The target is a major intrinsic protein from a viral metagenome.

Target sequence: MLPYIAEFLGSLLFFGTIAFSGNVVYVIASFAVVQGLIGKISGGHINPAVSLWAWGSGKIPTATLGMYVAAQVGAALTVVMLQSVA

Starting binder sequence: NEDLDTVLKNLSKLRDKIADLGEEDDEESDIKAIKIIIKAMVALIKIMKKTDDPDEVVARLAESLSEIVAEVEAEN

Computed backbone of the complex, before any changes:
Amino acid sequence: MLPYIAEFLGSLLFFGTIAFSGNVVYVIASFAVVQGLIGKISGGHINPAVSLWAWGSGKIPTATLGMYVAAQVGAALTVVMLQSVA
Amino acid sequence: NEDLDTVLKNLSKLRDKIADLGEEDDEESDIKAIKIIIKAMVALIKIMKKTDDPDEVVARLAESLSEIVAEVEAEN
């Protein structure tokens, strides 16, 4: 369960930084922090395209792909919702 | 850069702790790992509210991550 929550939180930070800061320094910093924190437990995909590539390359099973994409998309929608009430 | 080296070192320590907690494979350890992740995320968010200066971002992040590492190491 931890890897899926990690993908959600990492995606939330990364997408949120893009949406609310837009500053390239902060976007890069957020990516580095995410990779440093969760890279070992989940792979730090934080992107449906990355998870799709990993699945197509035989690196993760289909169930993991589904859970990772759900977490990442859920984070993106959360950021969109936060932007609407900011 | 001394601050950047500190950030990377602290991230590696947190990474290893998070991974160790995940390997214990129980709910309590997973919650501890999630708390560490959230603390680091909040620290970065707070820094982003205070500055746009890249050097200050790195310096403040080095400090904040060091504090988190100290808390984690104190809890065993």
């Amino acid at each position: 369960m931890l890897p899926y929550i990690a993908e959600f939180l990492g995606s939330l930070l990364f997408f949120g930084t893009i949406a609310f800061s837009g500053n390239v320094v902060y976007v890069i910093a957020s990516f580095a922090v995410v990779q440093g924190l969760i890279g070992k437990i989940s792979g730090g995909h934080i992107n449906p395209a990355v998870s799709l590539w990993a699945w197509g390359s035989g690196k993760i099973p289909t169930a993991t792909l589904g859970m990772y994409v759900a977490a990442q998309v859920g984070a993106a929608l959360t950021v969109v919702m936060l932007q609407s009430v900011a | 850069n001394e601050d950047l080296d500190t950030v990377l070192k602290n991230l590696s320590k947190l990474r290893d702790k998070i991974a160790d907690l995940g390997e214990e494979d129980d709910e309590e350890s997973d919650i501890k790992a999630i708390k560490i992740i959230i603390k680091a995320m909040v620290a970065l968010i707070k820094i982003m509210k205070k500055t746009d200066d890249p050097d200050e971002v790195v310096a403040r992040l080095a400090e904040s991550l060091s504090e988190i590492v100290a808390e984690v190491e104190a809890e065993n």

All structures here are predicted, and every change in binding is a model's assessment of them, not a measurement.

## Positions 41 and 61

What happens if we swap the binder's Met41 to Ile and Leu61 to Asp? The design scores far below the start. Met41 lay against target Leu9 and Leu13, and Leu61 grazed target Val33; now the model cannot place the binder reliably. A branched side chain may fit poorly at 41, or a charge may disturb the third helix, but the two effects cannot be separated.

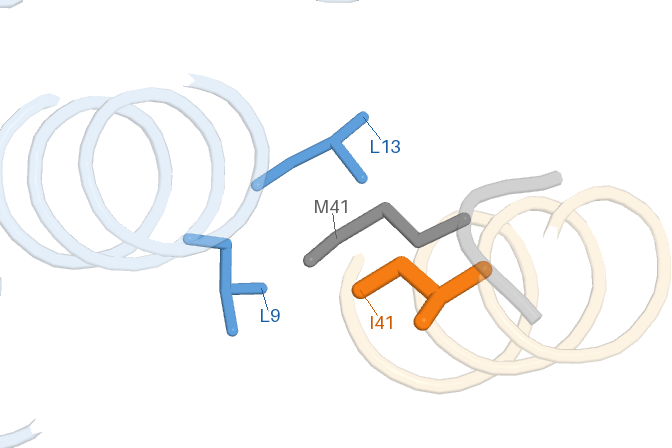
Met41 to Ile, laid onto the earlier design's pose, with the old side chain gray, the new one orange, and target Leu9 and Leu13 blue. Here and below, any dashes link polar atoms that lie close in one sampled model; the text counts only contacts that most of the models share.

## Position 44

How does binder Leu44 to Tyr fare? It is predicted to improve binding, giving the best design so far. Tyrosine keeps leucine's contacts with target Leu13 and Ser30, adds Tyr26 and Ala29, and hydrogen bonds to the Tyr26 backbone. Binder Met41 also reaches target Leu37. A flat ring probably covers this stretch of helix more fully than leucine does.

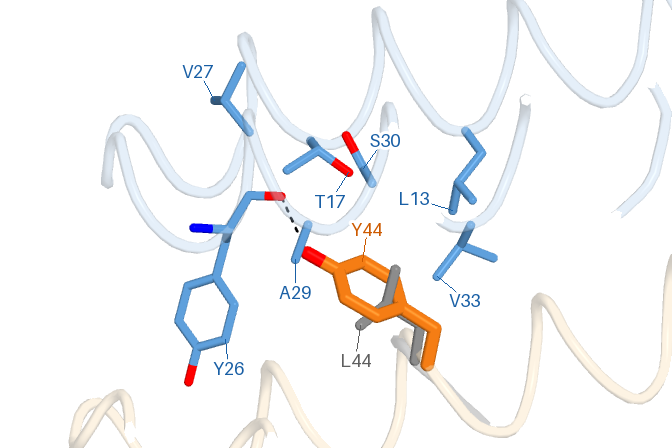
Leu44 to Tyr among target Leu13, Tyr26, Ala29 and Ser30.

## Positions 52 and 61

What about binder Asp52 to Leu with Leu61 to Glu? The pair is predicted to be deleterious. Position 52 loses a faint contact with target Asn23 but still brushes Tyr26, and position 61 still grazes target Val33. Binder Tyr44 stops leaning on target Tyr26. These small shifts explain little, though a charge replacing leucine could unsettle the binder's own fold.

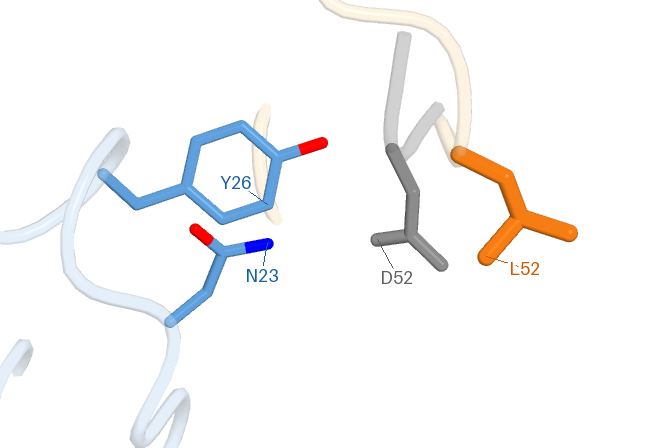
Asp52 to Leu beside target Asn23 and Tyr26.

## Position 14

Suppose binder Leu14 goes to Asp: what follows? By the model, the design is far less likely to bind. Leu14, on the first helix, rested against target Leu37, and with aspartate no dependable arrangement emerges. The likely reason is that a carboxylate gives up water to sit beside a hydrocarbon side chain and gets no polar partner in return.

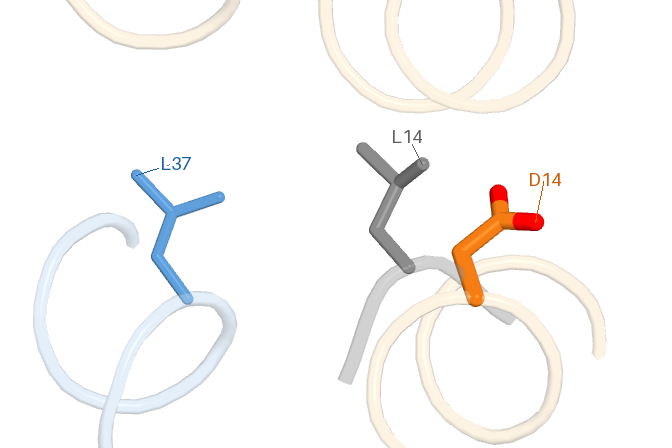
Leu14 to Asp next to target Leu37.

## Positions 15 and 41

Where do the binder swaps Arg15 to Gln and Met41 to Trp leave us? This design scores far below the best so far. Arg15 lay against the similarly charged target Lys40, while Met41 touched target Leu9, Leu13 and Leu37. The new complex is too uncertain to read. Tryptophan may be too bulky among those leucines, although it is not tested alone.

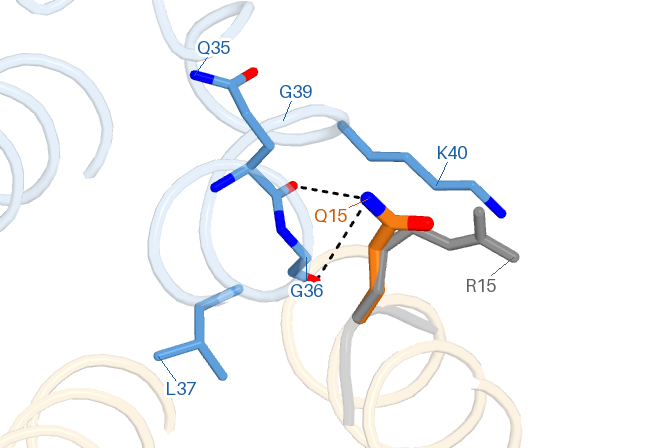
Arg15 to Gln near target Gln35, Gly36 and Lys40.

## Positions 30 and 40

What would you expect from binder Asp30 to Asn and Ala40 to Ile? Together they are predicted to impair binding severely. Asp30 met target Leu2 and Ala40 met target Leu37, but afterwards the model settles on no clear placement. Alanine may occupy a space too tight for isoleucine, or the lost charge at 30 may matter.

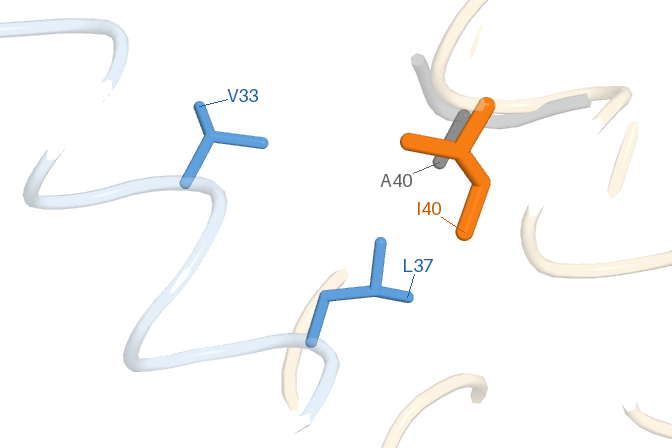
Ala40 to Ile with target Val33 and Leu37.

## Positions 15 and 18

And if binder Arg15 to Gln comes with Ile18 to Val? The result scores below the best design so far. Gln15 stays against target Lys40 without the like charge, and hydrogen bonds to the backbone of target Gln35 and Gly36. However, Ile18 spanned target Leu37 and Ile41, whereas the shorter valine reaches only Ile41. That lost hydrophobic contact plausibly outweighs the new bonds.

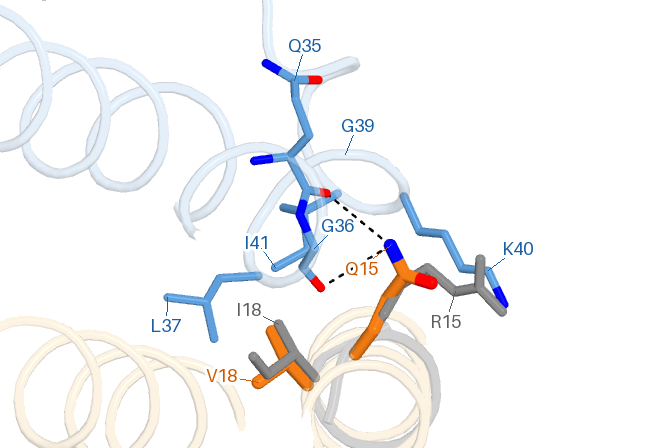
Arg15 to Gln and Ile18 to Val, with target Gln35, Gly36, Leu37, Lys40 and Ile41.

## Position 41

What does binder Met41 to Gln do? The swap is predicted to be neutral, and methionine stays. Glutamine keeps the contacts with target Leu9 and Leu13, gives up Leu37, and hydrogen bonds to the Leu9 backbone. It is unbranched and about as long as methionine, and finding a partner for its amide may offset the cost of placing a polar group among leucines.

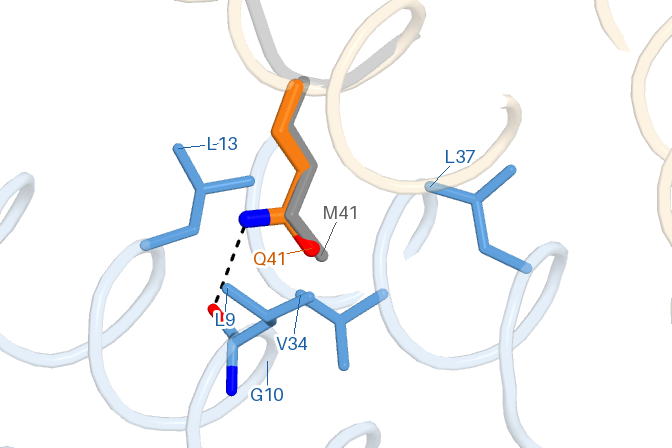
Met41 to Gln among target Leu9, Leu13 and Leu37.

## Back to position 44

How does binder Tyr44 to His compare? It scores about level with the best design so far, which keeps tyrosine. Histidine touches the same target residues, Leu13, Tyr26, Ala29 and Ser30, without the backbone hydrogen bond. Elsewhere, binder Val57 gains target Val25, while binder Met41 and Ile45 lose target Leu37 and Leu13, respectively. The ring seems to matter more than the hydrogen bond.

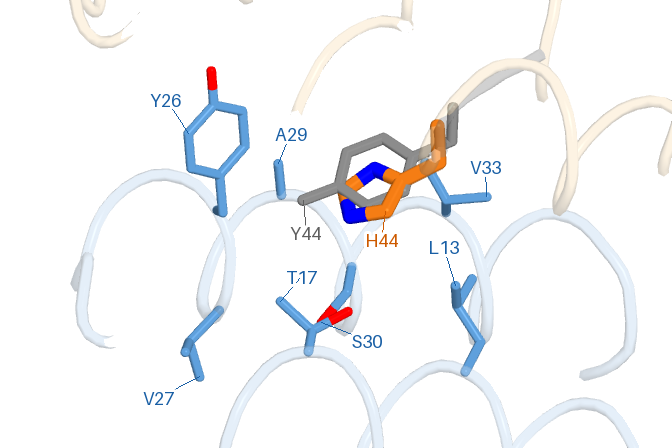
Tyr44 to His among target Leu13, Tyr26, Ala29 and Ser30.

## Position 11

What comes of binder Leu11 to Trp? The model finds this design less likely to bind. Leucine only skimmed target Ala32, Val33 and Gly36, while tryptophan settles onto the latter two, and binder Tyr44 gains target Val33 and a bond to the Ser30 backbone. Yet binder Leu14 loses target Leu37, and binder Pro54 loses target Val25. The large ring may make its contacts by displacing others.

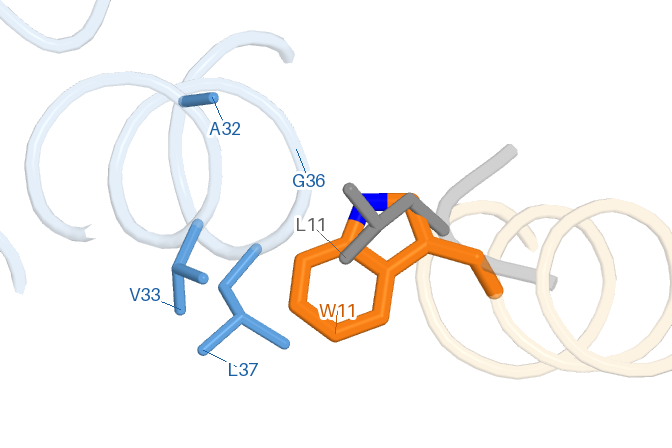
Leu11 to Trp beside target Ala32, Val33, Gly36 and Leu37.

## Positions 11 and 51

What if binder Leu11 to Thr is paired with Thr51 to Tyr? The combination is predicted to be strongly deleterious. Thr11 sits against target Gly36, without leucine's light contacts to Ala32 and Val33. Position 51 keeps its backbone hydrogen bond to target Tyr26. Binder Ile18 loses target Leu37, and binder Tyr44 no longer rests on Tyr26. Either swap could be shifting the interface.

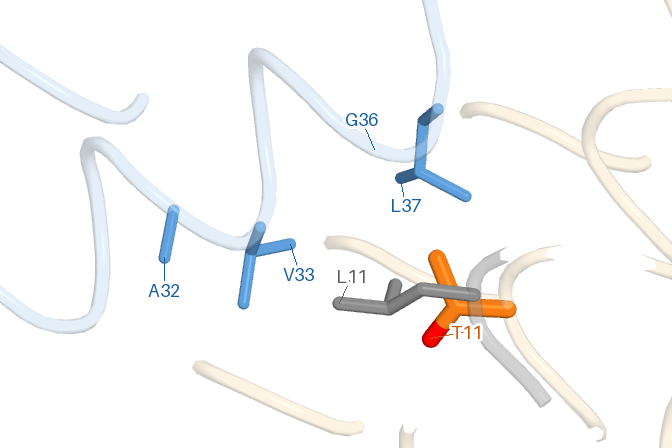
Leu11 to Thr beside target Ala32, Val33, Gly36 and Leu37.

## Positions 25 and 57

Which way do binder Asp25 to Gly and Val57 to Leu move things? The design scores above the best so far, and both swaps carry forward. Loop position 25 has no lasting target contact in either form, while Leu57, like valine, lies against target Tyr26. Binder Tyr44 trades its packing against Tyr26 for target Val33 and a bond to the Ser30 backbone. Leucine generally suits helices better than valine, and glycine can ease a turn, so either might contribute.

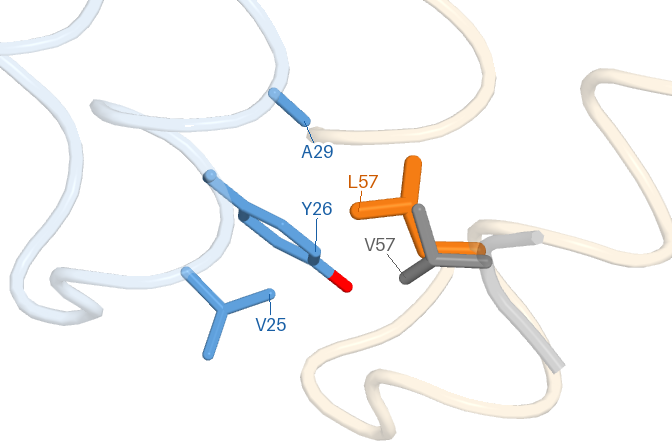
Val57 to Leu with target Val25, Tyr26 and Ala29.

## Positions 34 and 37

How about binder Ile34 to Phe with Ile37 to Asn? These swaps are predicted to impair binding greatly. Ile34 covered target Leu2 and Ile5, and Ile37 covered target Leu9 and Ile38. Without them, the binder's placement becomes uncertain. This patch is hydrophobic, so asparagine is probably a poor match, and phenylalanine may add crowding.

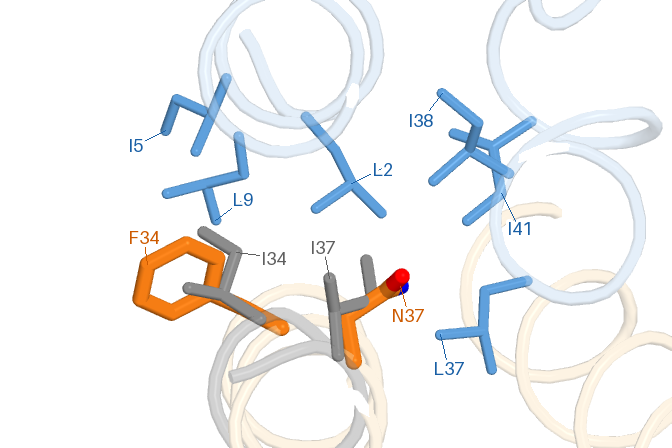
Ile34 to Phe and Ile37 to Asn, with target Leu2, Ile5, Leu9 and Ile38.

## Position 52

What is the effect of binder Asp52 to Ser? By the model, binding is about as likely as before, and aspartate stays. The backbone of this loop residue now bonds only to target Tyr26, where it had also bonded to Asn23. A contact made through the backbone may depend little on the side chain.

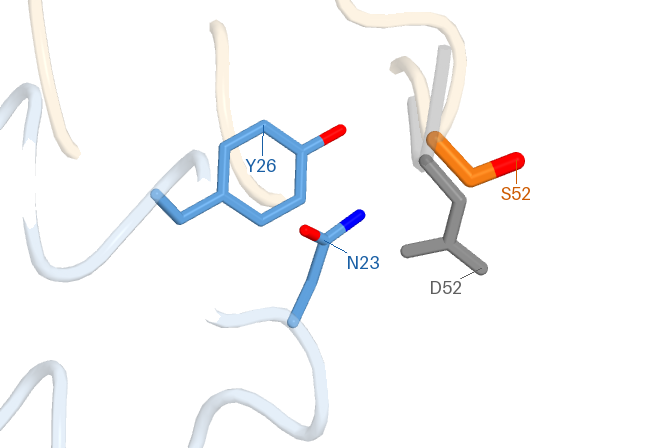
Asp52 to Ser beside target Asn23 and Tyr26.

## Positions 8 and 15

Where does a design with binder Leu8 to Phe and Arg15 to Gly land? The pair is predicted to be beneficial, and this becomes the best design so far. Neither residue at 8 holds a target contact. Arg15 pressed against target Gly36 and Lys40, whereas glycine just brushes those two and Leu37. Removing a positive charge beside Lys40 may help, although both earlier Gln15 designs did so too and scored lower with their accompanying swaps. Phe8 could instead be acting within the binder.

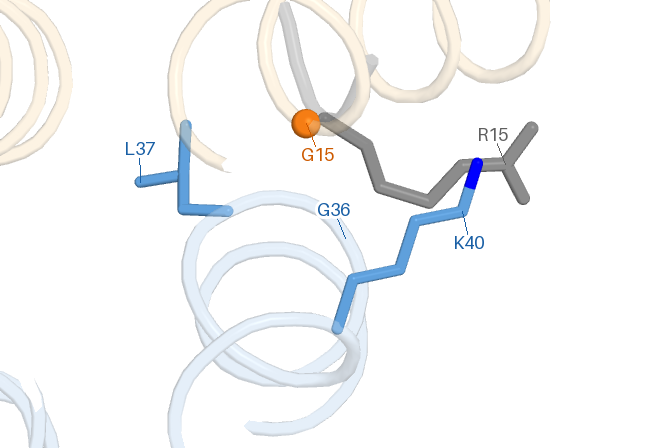
Arg15 to Gly near target Gly36, Leu37 and Lys40.

## Back to position 41

How does binder Met41 to Gln behave in this newer setting? It again comes out neutral in the prediction, and methionine is retained. As before, glutamine holds target Leu9 and Leu13 and exchanges the Leu37 contact for a bond to the Leu9 backbone. The repeat suggests that this is an even trade.

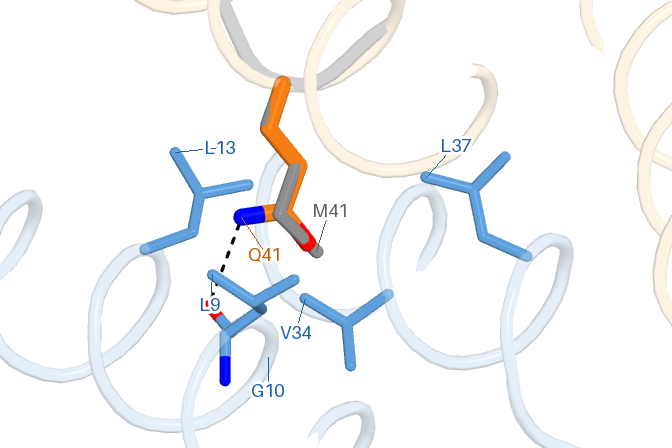
Met41 to Gln with target Leu9, Gly10, Leu13 and Leu37.

## Positions 41 and 44

What do binder Met41 to Asp and Tyr44 to Leu do together? They score below the best design so far. Of methionine's three target leucines, the short, charged aspartate reaches only Leu13. Leu44 keeps target Leu13, Ser30 and Val33 but loses Ala29 and the bonds to the Tyr26 and Ser30 backbones. Leucine has already scored below tyrosine here, and aspartate may add a cost of its own.

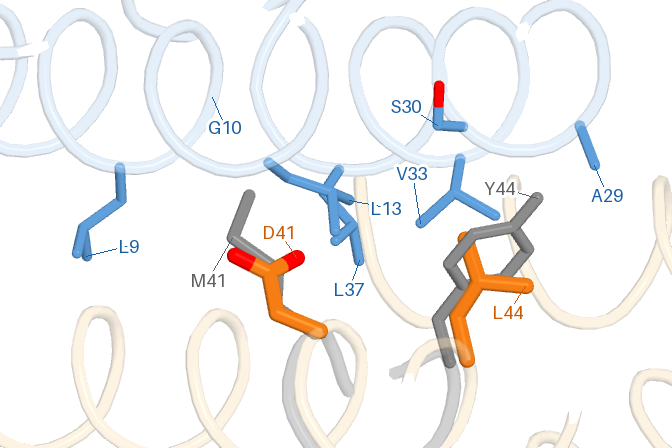
Met41 to Asp and Tyr44 to Leu, with target Leu9, Leu13, Ala29, Ser30, Val33 and Leu37.

## What this target wants

The best design overall carries Leu8 to Phe, Arg15 to Gly, Asp25 to Gly, Leu44 to Tyr and Val57 to Leu. It scores far above the start, and its interface is predicted with confidence.

Final binder sequence: NEDLDTVFKNLSKLGDKIADLGEEGDEESDIKAIKIIIKAMVAYIKIMKKTDDPDELVARLAESLSEIVAEVEAEN

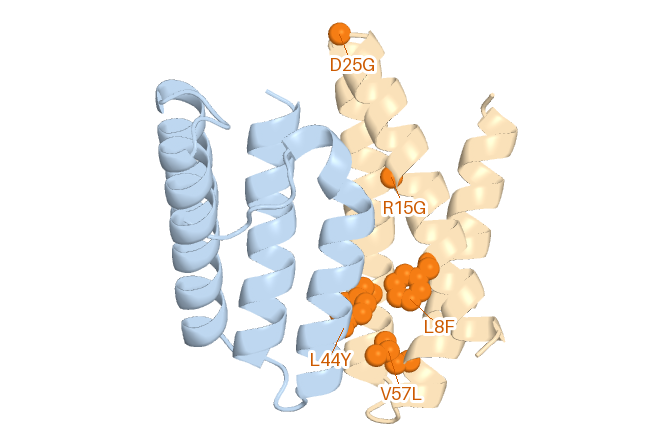
The final complex, with the target pale blue, the binder pale orange, and side chains that differ from the start as orange spheres.

The predictions favor a largely hydrophobic binder face laid along the target's helices. On the binder's second helix, Ile34 and Ile37 cover target Leu2, Ile5, Leu9 and Ile38. Position 41 suits a long, unbranched side chain, methionine or glutamine. Position 44 favors a ring, tyrosine or histidine, against target Leu13, Ala29 and Ser30, and tyrosine there is the only predicted gain traced to a single swap.

Target Leu37 is surrounded by binder Leu11, Leu14, Ile18, Ala40 and Met41, and designs in which position 14 or 18 loses it score lower. Near target Lys40, the best design keeps a salt bridge from binder Asp16 and has no positive charge at 15. At the other end, target Tyr26 is held by binder Met48 and Leu57 and by the backbone of loop positions 51 and 52, with serine serving about as well as aspartate at 52.

The predictions argue most directly against aspartate at binder position 14 and tryptophan at 11. Less certainly, because these swaps come in pairs, they discourage acidic residues at 41 and 61, a polar residue at 37, a shorter one at 18, extra bulk at 34 or 40, and branching or a large ring at 41.